# Nanobody side chains at the surface of HspQ

The target is the bacterial heat shock protein HspQ: MIFHLGQIVEHVRFGYRGVVYHCDEEFSLTEEWYDEMAKSKPPKNKPWYGVLVHGSNSATYVAQRHLTLSRNKSRIEHPDVVYYFDEFDGFEYRPRQLN

The starting nanobody, numbered sequentially along its chain, is: QVQLVESGGGLVQAGGSLTLSCVASGRTSSIFAMGWFRQAPGKEREFVAAIDVVFGITNYADSVKGRFTISRDDAKNTVYLQMNSLKPEETAVYYCAANVRFTTVRFPENYDYWGQGTQVTVSS

Predicted complex (target, then binder):
């Protein structure tokens, strides 16, 4: 895995920014989702990430090869950030310790 | 093409318990999460609880954490909300919702299908 929880990333094709809030070492959704949503057929045996999308109240599930670290380190405007993270240090978020 | 039907609502005294049920039918294999929302008269619909059917992760509103429990029976395509220690301010119509795309679970606009609602009334 090259990304971790709290990193600010950008989608290489669509250009949106977001914060990583979920990490899988391999593709973990259903075959039906993959066939419908992952048209470019990214490798399933590489990491996939859940991303809170900046400027929205939604999330995406994205293959590692479609993400890069964002050069823009501004805060992510997403209402769920407070449920997953408790600090922002100017370049990334700290995961909230949840019980 | 998912249909949701709630049941289990009713009248209960403060401090009491109720269990709500939501049965999903149709293309249920496409569901990523199911959740419960509630709406009191004159208020916006608010998040109560959700369960991620892919990873089994549960989420609760802070106001209900420790008192409410969401669970799922995969064989019956049914989600349950066990509500304990009910308070009068929890009087509302409770709605079941399901989404068919990967997204976060706390916002109503992230859900694609909704039930008709079941009334819960908590008397003091």

Every structure and binding outcome described here is a computational prediction rather than a measurement.

## Across the binding loops

What happens when the starting nanobody receives N99V, at the base of CDR3?

Result: The candidate is predicted to bind more tightly and becomes the current lead. Neither side chain makes steady contact with HspQ, so any effect is probably indirect, perhaps through the shape of the loop. Elsewhere, binder F55 gains contact with target D24, while binder F32 leaves target W33.

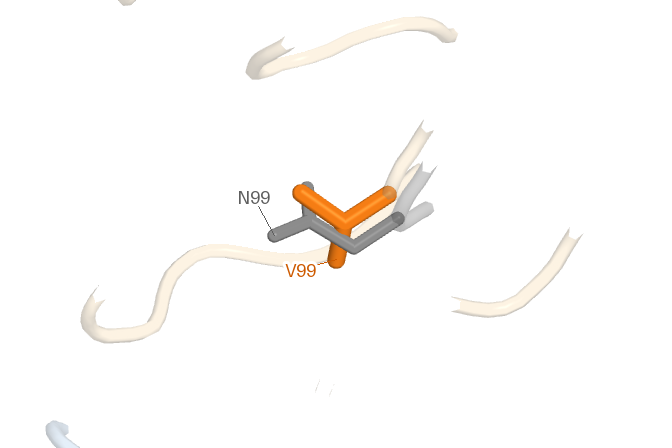
N99V has no target residue near enough to draw; in the close-ups, the old side chain is gray, the new one orange and target residues blue. Dashes in these pictures mark polar contacts in a single prediction; the text goes by what most predictions agree on, which may be fewer bonds.

How does V54N, in CDR2, compare with the current lead?

Result: Predicted binding is weaker, and V54 stays. Both valine and asparagine rest against target L29, so the contact itself survives. A polar amide is likely a poorer partner for leucine than valine's hydrocarbon side chain.

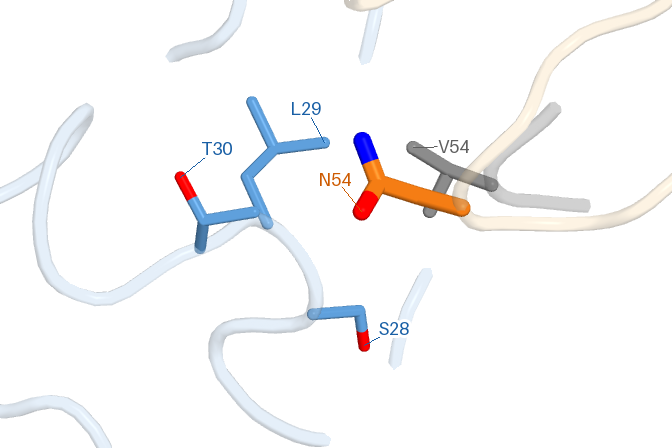
V54N is shown with target S28, L29 and T30.

What does F102V do in CDR3?

Result: This candidate is predicted to bind more weakly and is set aside. The phenylalanine lies against target Y21, L29, G50, A59, T60 and Y61. Valine keeps A59, T60 and Y61 and picks up W33, but loses the rest.

Binder F55 trades target D24 and S28 for Y21, G50 and Y61, and binder F32 loses target L29. F55 seems to move toward the vacated space without making up for the missing ring.

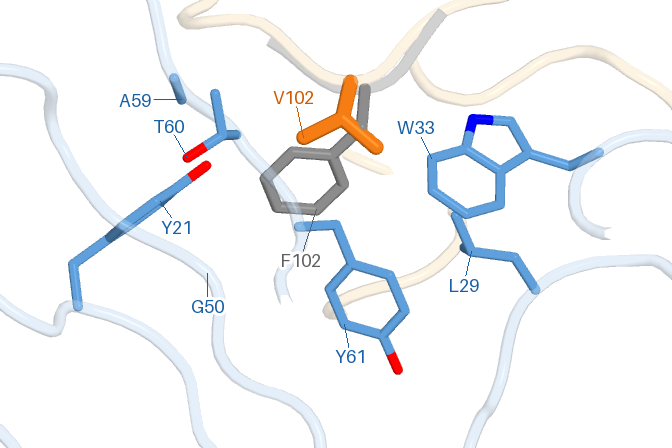
F102V is shown among target Y21, L29, W33, G50, A59, T60 and Y61.

Further along CDR3, what follows from T104N?

Result: The nanobody is predicted to bind more weakly, so the change is dropped. Threonine hydrogen-bonds to the backbone of target N57 and to D80, and touches H78. With asparagine the binder adopts a different pose, in which position 104 forms a backbone-to-backbone hydrogen bond with target S28 and meets L29. The longer side chain may not fit the original site.

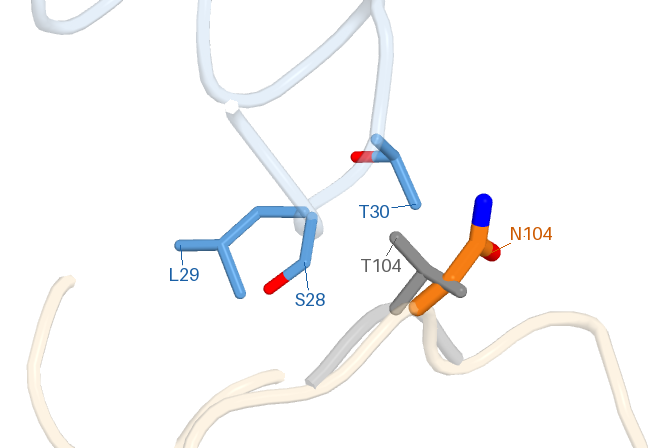
T104N is shown near target S28, L29 and T30, with the old binder laid onto the new pose.

How does the neighboring change T103S fare?

Result: It is predicted to bind more weakly than the current lead, which stands. Threonine hydrogen-bonds to the backbone of target A59, whereas serine only grazes Y21 and A59. Binder T104 also loses its bond to the target N57 backbone. Serine still has a hydroxyl, so threonine's methyl branch may be what holds this stretch in position.

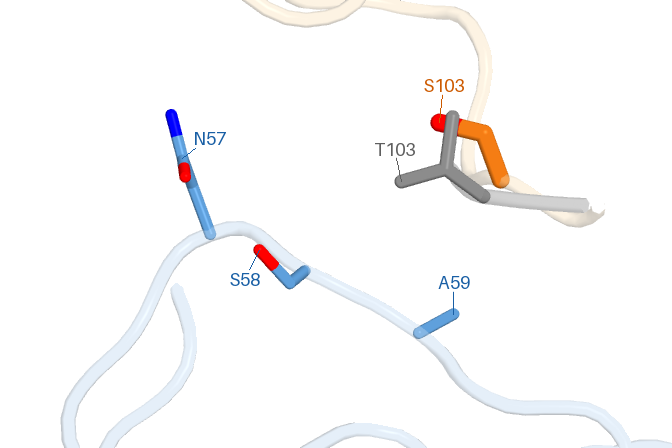
T103S is shown beside target N57, S58 and A59.

In CDR1, what is the effect of F32L?

Result: The candidate is predicted to bind more tightly and takes over as the current lead, carrying N99V and F32L. Phenylalanine rests against target L29, while leucine merely brushes target W33. The contacts do not explain the gain, though they suggest that an aromatic ring is unnecessary here.

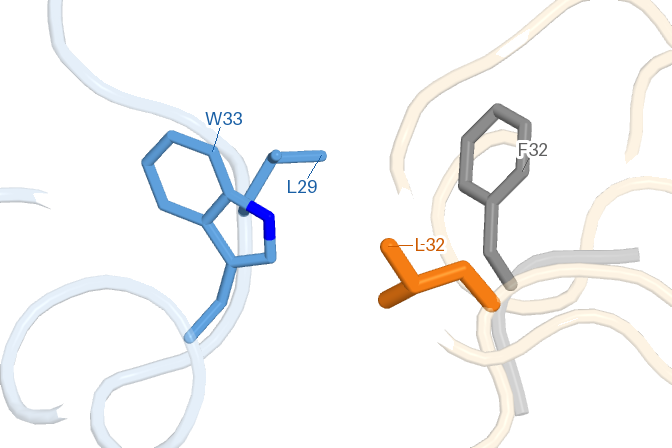
F32L is shown with target L29 and W33.

What does F102V do now that the binder carries L32?

Result: Predicted binding is much weaker, and F102 is kept. Valine again gives up target Y21, L29 and G50 and gains W33. Binder F55 reaches target Y21 but loses D24, S28 and L29. In both backgrounds, shrinking position 102 also disturbs CDR2, which suggests that the rings of F102 and F55 fit the target as a pair.

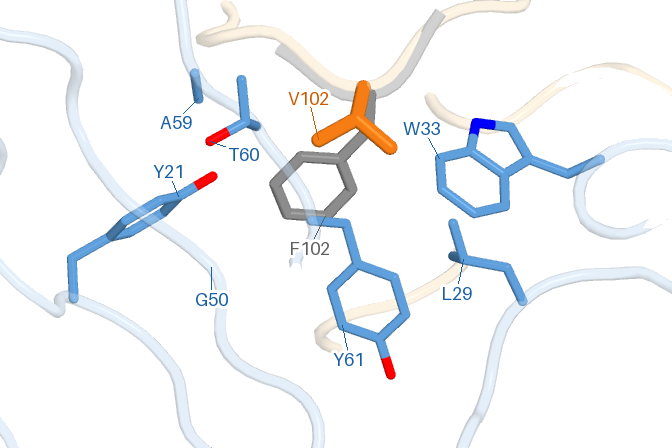
F102V, in the L32 background, is shown with target Y21, L29, W33, G50, A59, T60 and Y61.

Does the CDR1 change S29G make a difference?

Result: The candidate is predicted to bind about as tightly as the current lead, and serine is retained. Binder S29 hydrogen-bonds to target E32, which glycine hardly reaches. That bond appears to contribute little, as is common where water can supply an equivalent partner.

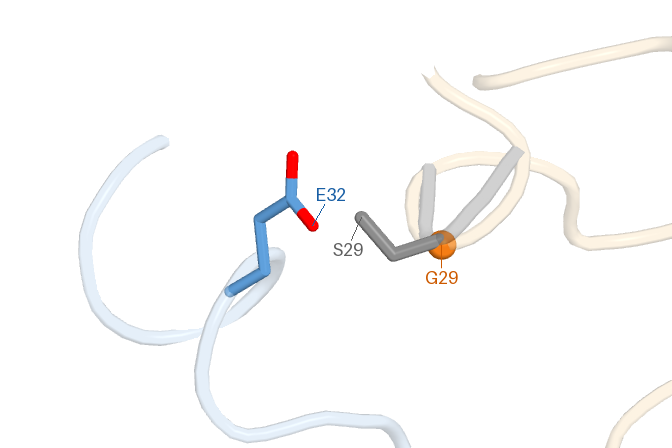
S29G is shown next to target E32.

## CDR3 along the target's strands and loops

What comes of F107Y?

Result: This candidate is predicted to bind much more tightly and becomes the current lead, with N99V, F32L and F107Y. Phenylalanine sits against target N57 and P79. Tyrosine preserves those contacts and extends to target D80, with which it forms a hydrogen bond.

Binder T104 loses its own hydrogen bond to D80. The likely advantage is that tyrosine offers the carboxylate a well-placed hydroxyl while its ring stays seated against the proline.

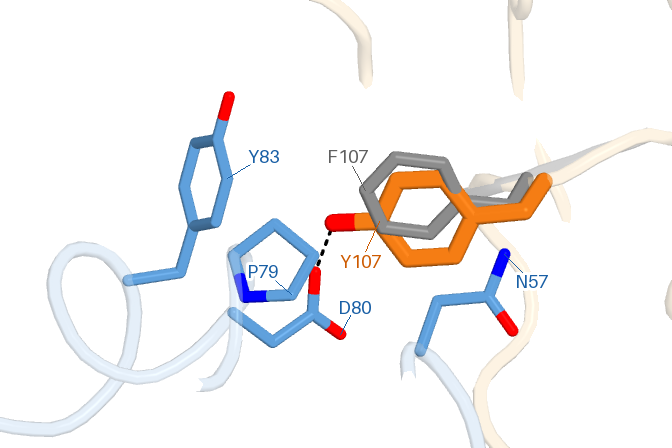
F107Y is shown with target N57, P79, D80 and Y83.

How does the binder respond to F102P?

Result: It is predicted to bind much more weakly, so the current lead is unchanged. Proline touches target L29, W33 and Y61 but loses Y21, G50, A59 and T60. Binder F55 again leaves target D24, S28 and L29, while binder L32 and T104 gain contacts with target L29 and H78, respectively.

Like valine, proline seems too small to cover this largely nonpolar patch. Its constrained backbone may add to the cost.

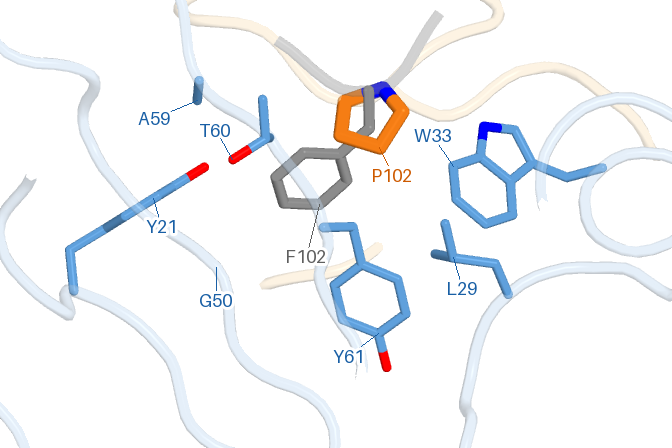
F102P is shown among target Y21, L29, W33, G50, A59, T60 and Y61.

What is the outcome of Y107L?

Result: Much weaker binding is predicted, and tyrosine stays. Leucine still meets target P79 and D80, but it loses N57 and cannot hydrogen-bond to D80. Binder T104 regains that bond and touches target Y21.

The losses spread along the loop. Binder T103 and T104 no longer bond to the backbone of target A59 and N57, and binder E109 stops resting against N57. Tyrosine therefore seems to position its neighbors as well as make contacts of its own.

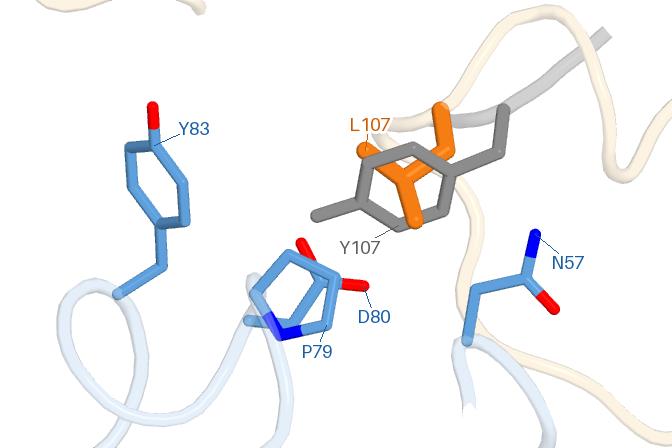
Y107L is shown with target N57, P79, D80 and Y83.

And what about Y107N, a polar side chain at the same position?

Result: The candidate is predicted to bind much more weakly and is not kept. Asparagine only skims target N57, with no contact to P79 or D80. Binder T103, T104 and E109 lose the same contacts as with leucine, and T104 again bonds to target D80. Hydrogen-bonding ability appears to be of little use without tyrosine's reach and flat surface.

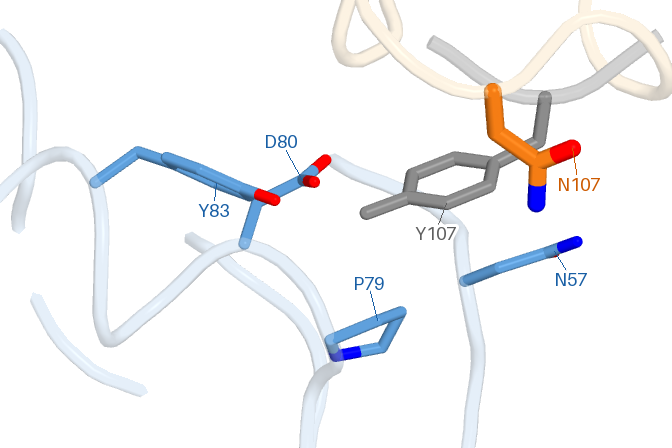
Y107N is shown with target N57, P79, D80 and Y83.

One position earlier, what does R106L do?

Result: Predicted binding is much weaker, and R106 remains. Arginine lies against target Y83, an aromatic partner well suited to its long chain and flat, charged tip. With leucine, the complex cannot be modelled in any reliable arrangement, so there are no new contacts to compare. Whether length or charge matters more is unresolved.

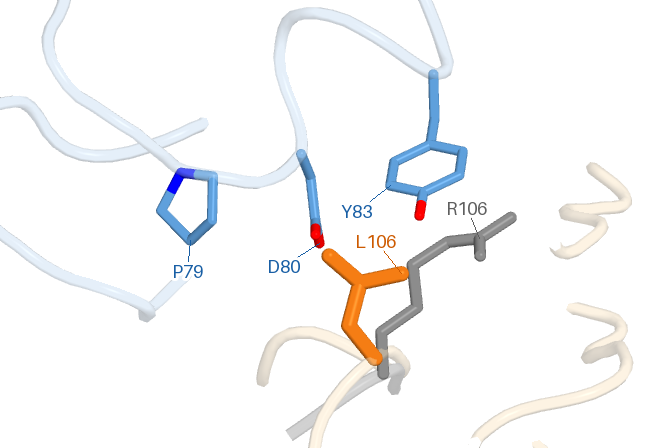
R106L is shown near target P79, D80 and Y83.

How does Y107M compare with the current lead?

Result: It is predicted to bind much more weakly, leaving Y107 in place. Methionine reaches target N57 and P79, as phenylalanine does, but misses D80. Binder T104 bonds to target D80 and touches Y21, while T103, T104 and E109 suffer the same losses as with leucine and asparagine.

These non-aromatic replacements differ in shape and polarity yet disturb the loop alike. That pattern suggests that the rigid ring supports CDR3, with the hydroxyl adding a further benefit.

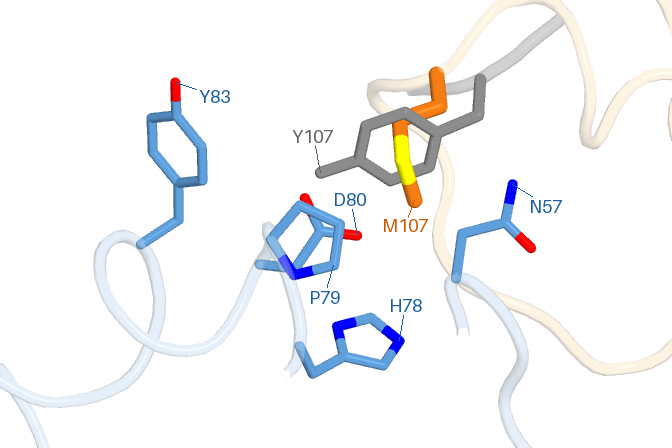
Y107M is shown with target N57, H78, P79, D80 and Y83.

What happens with T104S?

Result: The nanobody is predicted to bind much more weakly, and threonine is kept. In the current lead, T104 bonds to the backbone of target N57 and rests against D80. Serine keeps the N57 bond and adds hydrogen bonds to target H78 and D80, but binder T103 loses its bond to the target A59 backbone.

New hydrogen bonds thus need not improve a design. Taken with T104N, this suggests that threonine's compact, branched shape keeps the loop aligned.

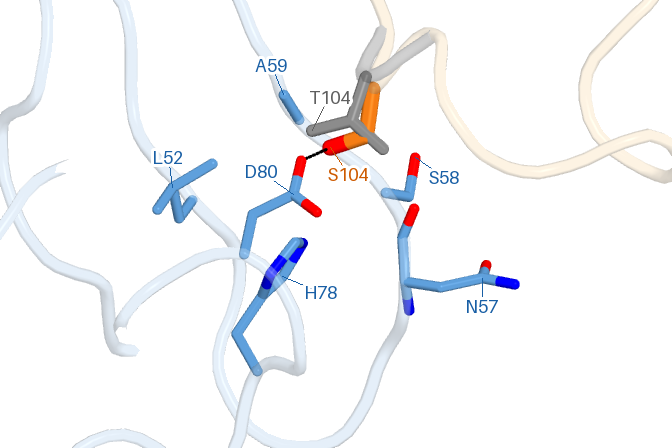
T104S is shown among target L52, N57, S58, A59, H78 and D80.

## Polar contacts at target E32 and N57

Back in CDR1, what is the effect of S29Y?

Result: This candidate is predicted to bind more weakly and is set aside. Tyrosine leans against target E32 in place of serine's hydrogen bond, and the salt bridge between binder R27 and target E32 disappears. Since glycine also lacks the hydrogen bond and is tolerated, the likelier cause is that the bulky ring disrupts the salt bridge.

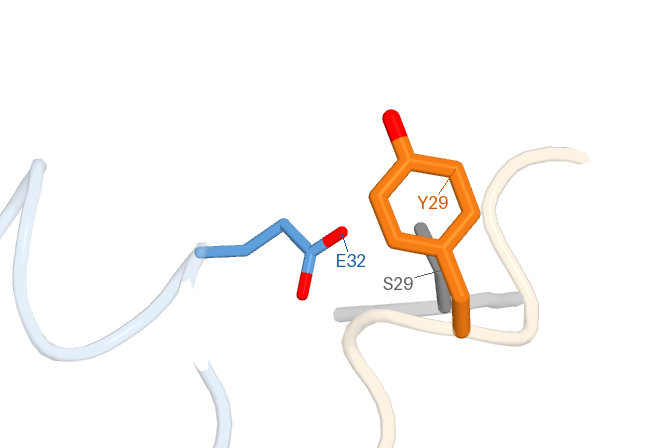
S29Y is shown next to target E32.

In CDR3, how does E109L fare?

Result: The prediction is for much weaker binding, so E109 stays. Glutamate lies against target N57 and hydrogen-bonds to it, whereas leucine makes no steady contact with the target. Binder T104 regains its bond to target D80, evidently without compensating. The amide of N57 appears to favor a polar partner at this position.

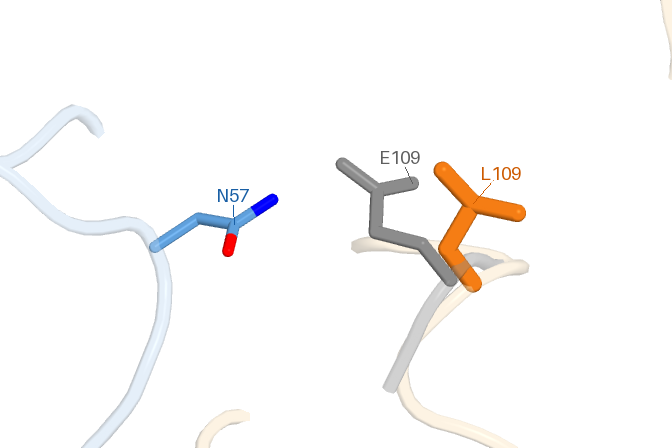
E109L is shown beside target N57.

## The complex as a whole

The best design overall carries F32L, N99V and F107Y. It is predicted to bind much more tightly than the starting nanobody, and its interface is modelled with confidence.

Its sequence is: QVQLVESGGGLVQAGGSLTLSCVASGRTSSILAMGWFRQAPGKEREFVAAIDVVFGITNYADSVKGRFTISRDDAKNTVYLQMNSLKPEETAVYYCAAVVRFTTVRYPENYDYWGQGTQVTVSS

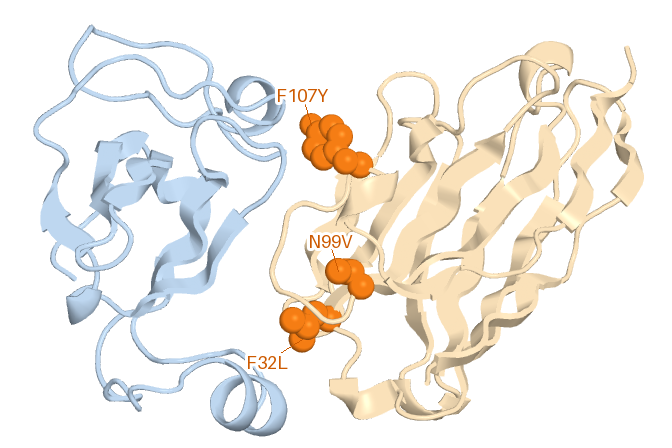
The whole final complex is shown with HspQ in pale blue, the nanobody in pale orange and the side chains that differ from the start as orange spheres.

## What HspQ asks of a binder

The predictions favor an interface carried mainly by CDR3. Binder position 102 suits a large aromatic side chain spanning target Y21, L29, G50 and A59 to Y61. Position 107 suits tyrosine, with its ring against target N57 and P79 and its hydroxyl toward D80.

Between them, threonines are favored at binder 103 and 104 for bonding to the target backbone at A59 and N57, and arginine at 106 for meeting target Y83. Binder E109 supplies a polar partner for target N57, whose backbone also bonds to binder N110, a position left untested.

Outside CDR3, the predictions favor nonpolar V54 against target L29, with binder F55 alongside, and a small residue at binder 29 that leaves R27 free to pair with target E32 and E36. They also prefer leucine at binder 32 and valine at 99, for reasons the contacts do not reveal.

The changes to avoid, by these predictions, are removing the ring at binder 102 or 107, replacing either threonine even with serine, putting leucine at 106 or 109, placing a polar amide at 54 and adding bulk at 29.